# Shaping a nanobody against the flagellar protein FliT

An arginine projects from a helix of the target, the Aeromonadaceae flagellar protein FliT, and offers a binder a positive charge, hydrogen-bond donors and a long aliphatic stem. Around it lies a helical surface that mixes leucines and valines with charged side chains. Every structure and binding outcome here is computed, and none comes from measurement.

Target sequence: MPSHQTENATTQEDIIASYQSLLASSIRMLHKAQDEDWVSLIDEESSYVAQVERLTRLESGIVLEPAQVVRKAELLAQILVQDREIRERLAQRKAELSRLIGQSQRQRQLNRAYSSSSNTP

Starting nanobody (VHH): QVQLQESGGGLVQAGGSLRLSCTVSGRISDLSDLGWFRQAAGKGREFVAAMTWIDGYAYHTDSVKGRFTISKDSAKNTMYLQMNSLKPEDTAVYYCAHPGSLFLGNPEEGVDNWGQGTQVTVSS

Computed backbone of the complex, before any changes:
């Protein structure tokens, strides 16, 4: 018969596994940003956002045991490094993309993300 | 369940300052972003500023950059928006919410838990 202790431990491992998956996704996103592969970055970001939302729900009302708090902190630190670098690379491109649109008349050459999303953050 | 409550709005003269508060009931996930949004009469909701909760990394829409500062008090589970050099164009109902997007897209799209908001009125 499963116990509450066993179910709680399984849930905590699911939380840690979710952070591991998010780290892997953040690394892929940074590589795509470095390669200027904006289409693939948009696709990965959609999956990343969905995973963050799921993790938020999974963590609701859960208190991690001390060992799992340490594992989470290590994963978080790595994820945040990737996320910040991604944001910085996107910010560096904003002015250039706006200028290129103006030079190419009124025809848009931005991918879906920039032409339909917040070029106005 | 997490609930967000805005407060601190009011009437202020142009050039003045206000500080808005967003009090969170419940635990904020470490990778959660919390953001400020606003809606002027007859307009849609627009993104103002947001932060990643765990490290306080902040980002703003261009029109408020340099005038508005987002911050938090983790002990009180509260996010703040310090609004300086207020203009009549800043008149709106202000909301706090989890943004619908992180890197790309419109942060106000996909928000699923809007509160009542707090009115900010800037007189000329």

Numbering runs sequentially along each chain, without an antibody scheme. At the start, the target's arginine, R87, forms a salt bridge with binder D33. The binder also places L31 of CDR1 against target Y19, V52, L76 and I79, and I54 of CDR2 against target L80. Its CDR3 residues L102, F103 and L104 cover the region around target E45 and L90. Each round mutates the current lead, the best design so far.

## Round 1: I54F + F103H + L104I + G105L

Binding after I54F + F103H + L104I + G105L is predicted to be stronger. The pose shifts, and the CDR3 residues trade roles. Binder F103 spans target M29, E45, D83, I86, R87 and L90, whereas H103 rests on target V49. Binder position 104 moves from target I42 and L90 to D83 and I86, with a backbone hydrogen bond to R87. The new L105 covers target L41, I42, E45 and L90, where glycine has no steady contact.

In CDR2, the larger F54 keeps target L80 and adds A73 and L76. Broader nonpolar coverage may explain the gain, but this round cannot credit any one mutation. All four carry forward.

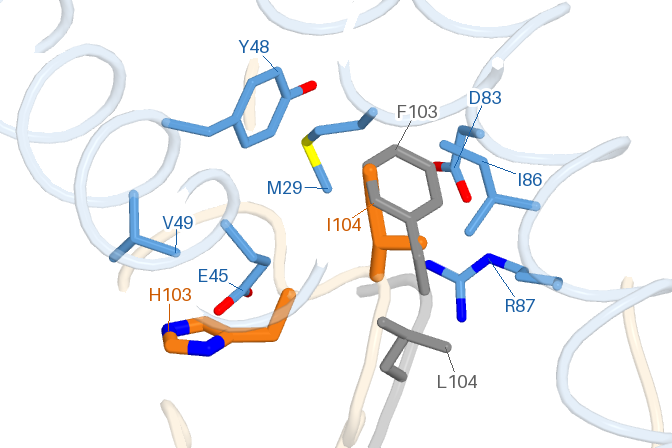
L104I + F103H near target E45, V49, D83, I86 and R87, with the old binder laid onto the new pose, old side chains in gray, new ones in orange and target residues in blue. These views use one predicted model apiece and draw its polar contacts as dashes; the text follows the consensus of the predictions, so the two can differ.

## Round 2: D33G

The computed result for D33G is weaker binding to the target. Glycine has no carboxylate, so the salt bridge to target R87 disappears, and binder D30 also stops pressing against target K72. The lost charge pair is the likeliest cause. The current lead keeps D33.

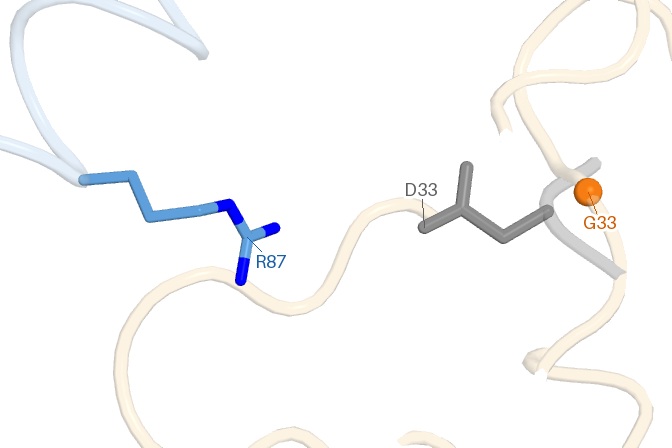
D33G beside target R87.

## Round 3: L31I

The modelled interface after L31I is plausibly far less stable. Binder L31 sits among target Y19, L22, V52 and L55, while the variant cannot be placed reliably on the target. Isoleucine is just as greasy but branches closer to the backbone, which suggests that this patch selects for shape. L31 stays.

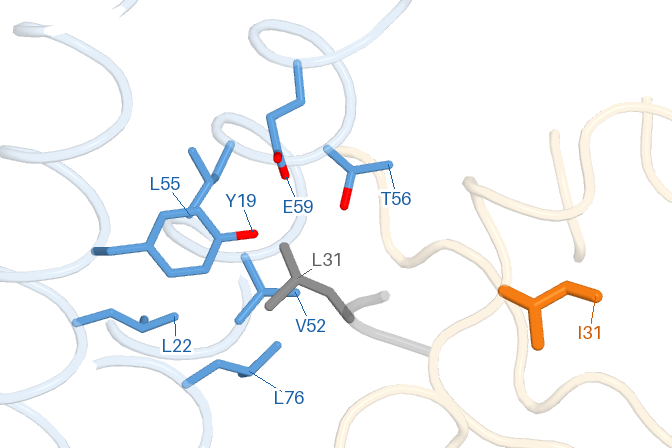
L31I laid onto the earlier pose, near target Y19, L22, V52 and L55.

## Round 4: Y57R

Y57R is predicted to be strongly unfavorable for binding. The binder's tyrosine lies against target R84, and arginine puts a second positive charge beside that residue. Repulsion probably drives the drop, which comes with other losses, including the hydrogen bond from binder Y59 to target R87. The mutation is dropped.

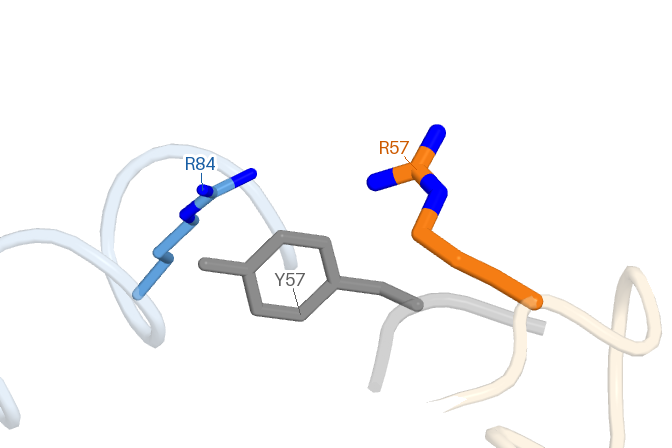
Y57R beside target R84.

## Round 5: F54L

F54L enters as a large predicted regression from the current lead. Leucine still meets target L76 and L80 but no longer reaches A73. Contacts also rearrange elsewhere, with binder L31 giving up target Y19 and L55 and picking up L76. The broad ring may both cover this patch and help seat CDR1. F54 is retained.

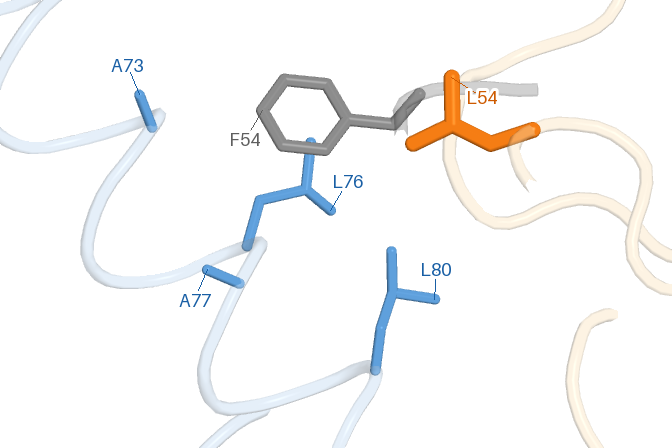
F54L with target A73, L76, A77 and L80.

## Round 6: L102A

Binding after L102A is expected to be about the same. Binder L102 only grazes target Y48, V49, V52 and L80. Alanine settles against target V52, while binder S101 loses its contact there. The leucine apparently contributes little in this design, but with no gain from replacing it, the current lead stands.

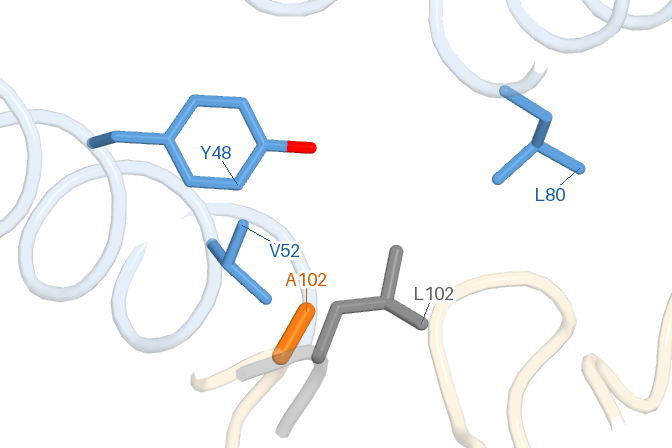
L102A with target Y48, V52 and L80.

## Round 7: R27N + Y57D + N106S + E109S

For R27N + Y57D + N106S + E109S, the computation gives much weaker binding. No dependable pose emerges. In the current lead, binder R27 brushes target S60, binder N106 and E109 have no steady partners, and only Y57 is well engaged, against target R84. Losing that ring is a reasonable suspect, though the effects cannot be separated. None of the four is kept.

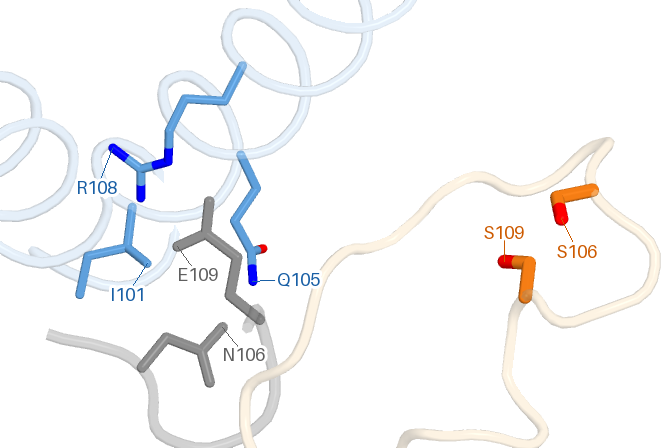
E109S + N106S laid onto the earlier pose, near target I101, Q105 and R108.

## Round 8: D33E

After D33E, the predicted interface is plausibly more stable. Both acids form a salt bridge with target R87, and glutamate's extra methylene may allow a more comfortable geometry. Binder Y59 switches its hydrogen bond from target R87 to D83, and binder S101 gains contact with target V49. This variant becomes the current lead.

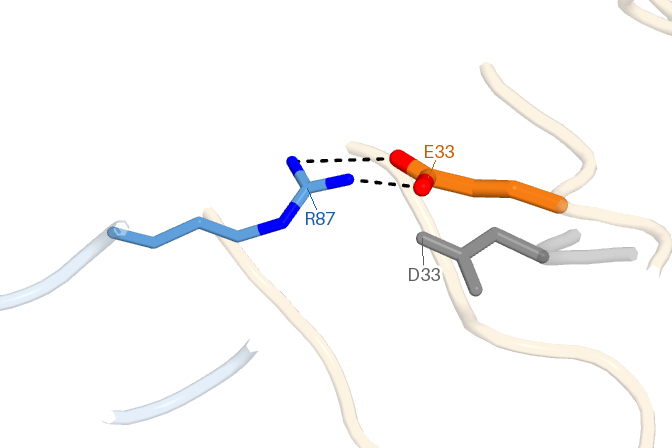
D33E beside target R87.

## Round 9: L105G

L105G is computed to be strongly unfavorable. Binder L105 covers target L41, I42, E45 and L90, whereas glycine merely skims target K94. Binder H103 also loses target V49. This reversal isolates one mutation from round 1 and suggests that burying the largely nonpolar patch matters in the present pose. L105 stays.

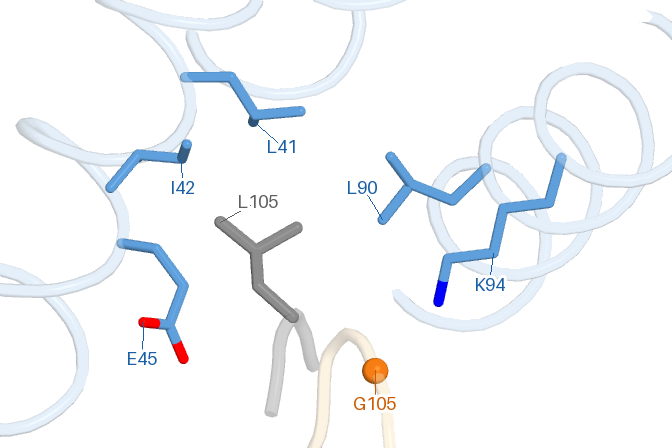
L105G with target L41, I42, E45, L90 and K94.

## Round 10: S29T + E33D + Y57W + G100L

S29T + E33D + Y57W + G100L marks a large predicted regression from the current lead. Binder position 29 still grazes target T56, position 33 still pairs with target R87, and position 57 still lies on target R84. Binder position 100 exchanges a faint contact with target E53 for faint ones with V52 and T56. Undoing round 8 probably costs something, but the contacts do not explain so large a drop. The set is discarded.

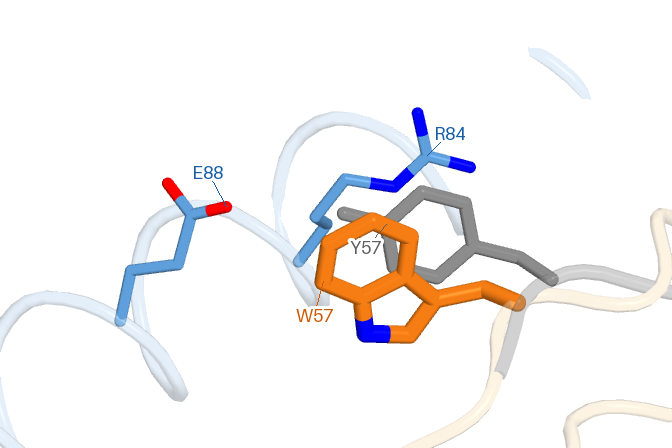
Y57W with target R84 and E88.

## Round 11: E33I

Binding after E33I is predicted to be far weaker. Isoleucine cannot replace the salt bridge to target R87, and the variant has no trustworthy placement. Together with D33G, this points to a need for negative charge at binder position 33 that bulk alone cannot meet. E33 remains.

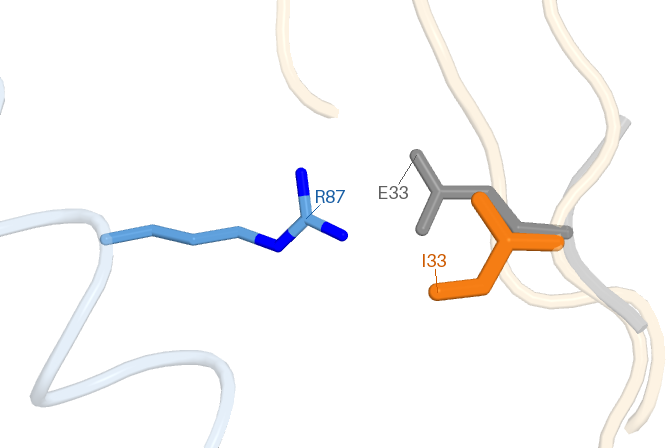
E33I laid onto the earlier pose, beside target R87.

## Round 12: R27L + L102I + H103N + L105Y

Computed binding for R27L + L102I + H103N + L105Y is much weaker. The pose moves and CDR3 loosens. Binder position 102 leaves target Y48 for a slight touch on V49, position 103 loses target V49, and Y105 holds none of the patch that leucine covers. Binder L27 does gain target T56, where arginine only brushes E59 and S60. Losing L105 fits round 9 as an explanation, although the other mutations may contribute. The current lead is unchanged.

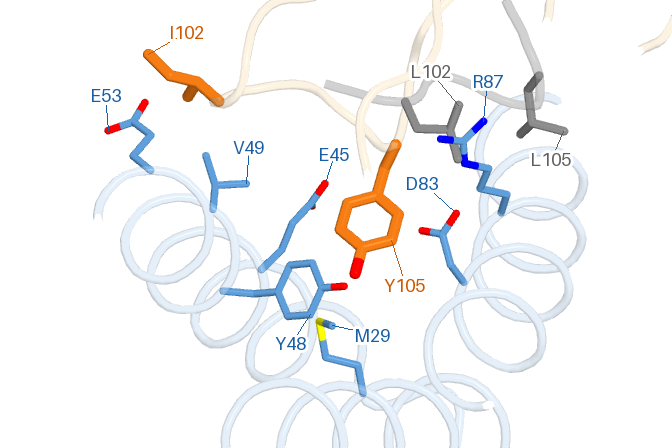
L105Y + L102I with the old binder laid onto the new pose, near target E45, Y48, V49 and R87.

## Round 13: S29A + L31V + Y57F + Y59E

The modelled interface after S29A + L31V + Y57F + Y59E is plausibly far less stable. The pose is too uncertain to read new contacts. In the current lead, binder S29 hardly meets the target, and Y57 leans on target R84. Valine at binder position 31 shares the early branching of the isoleucine in round 3. Y59E removes a ring that lies against target R84 and R87 and hydrogen-bonds to D83, and it could set one acid beside another. Either change may hurt, but neither is isolated. Nothing carries forward.

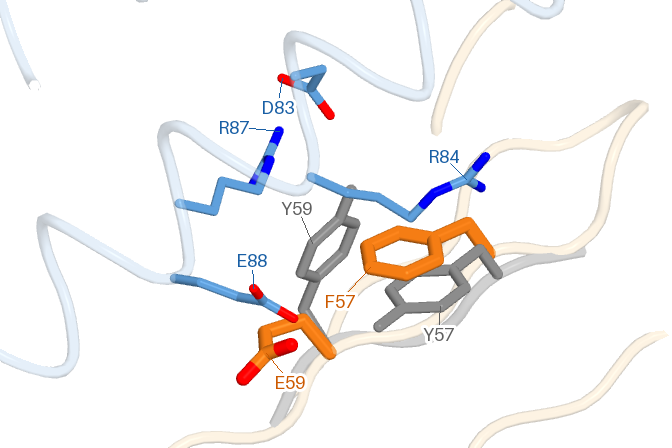
Y59E + Y57F laid onto the earlier pose, near target D83, R84, R87 and E88.

## Round 14: P99I

P99I is predicted to be favorable for binding. Neither residue makes steady contact with the target, so the effect appears indirect. Binder L102 gains target L80 and binder I104 gains target Y48, while binder Y59 loses its hydrogen bond to target D83 and binder S101 leaves target V49. Removing proline's backbone constraint may let CDR3 settle more closely. The variant becomes the current lead.

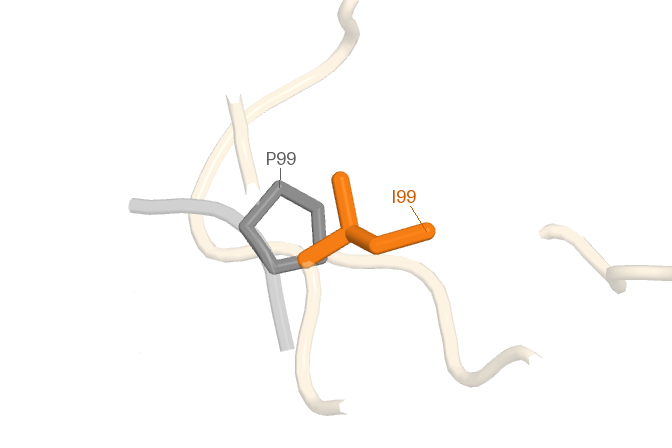
P99I, with no target residue near enough to be drawn.

## Round 15: Y57F

Y57F brings essentially no predicted change from the current lead. Phenylalanine lies against target R84 just as tyrosine does, which suggests that the ring makes the contact and the hydroxyl is dispensable. The current lead keeps Y57.

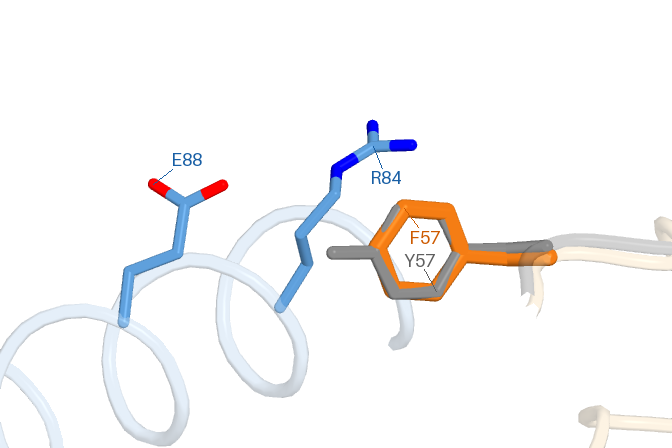
Y57F with target R84 and E88.

## The resulting design

The best design overall comes from round 14 and carries D33E + I54F + P99I + F103H + L104I + G105L. It is predicted to bind far better than the start, with a confidently modelled interface.

Final sequence: QVQLQESGGGLVQAGGSLRLSCTVSGRISDLSELGWFRQAAGKGREFVAAMTWFDGYAYHTDSVKGRFTISKDSAKNTMYLQMNSLKPEDTAVYYCAHIGSLHILNPEEGVDNWGQGTQVTVSS

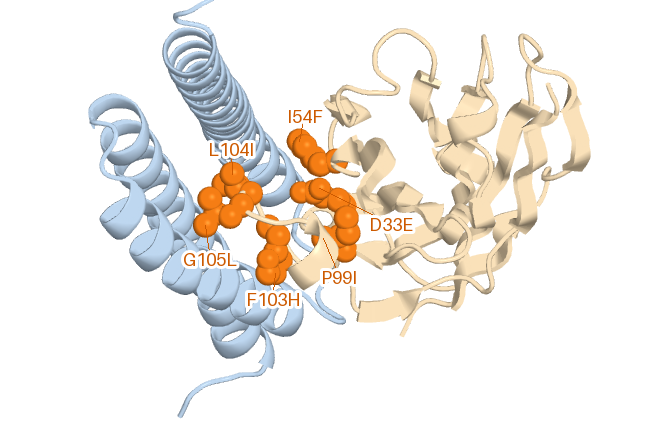
The whole final complex, with the target in pale blue, the binder in pale orange and side chains that differ from the start as orange spheres.

## What FliT wants from a binder

The predictions favor acids facing the target's basic residues. The clearest case is binder position 33 opposite target R87, where glutamate does better than aspartate. The final model also pairs binder D30 with target K72 and binder D55 with target R84, though no mutation tests these. At binder position 57, either tyrosine or phenylalanine suits target R84.

They also favor well-fitted nonpolar side chains on the binder: L31 against target Y19, V52 and L55, F54 across target A73, L76 and L80, and L105 over target I42, E45 and L90. Binder I104 is broadly engaged around target M29, Y48 and I86, and binder Y59 rests on target R87, but neither is tested alone. Binder position 102 tolerates alanine in the design where it is tried, and isoleucine is preferred to proline at position 99 without a steady contact of its own.

On the binder, the predictions argue against removing the acid at 33, placing a positive charge at 57, or shrinking the side chains at 54 and 105. Even a conservative swap deserves caution, since isoleucine in place of leucine at 31 is enough to lose a reliable predicted pose.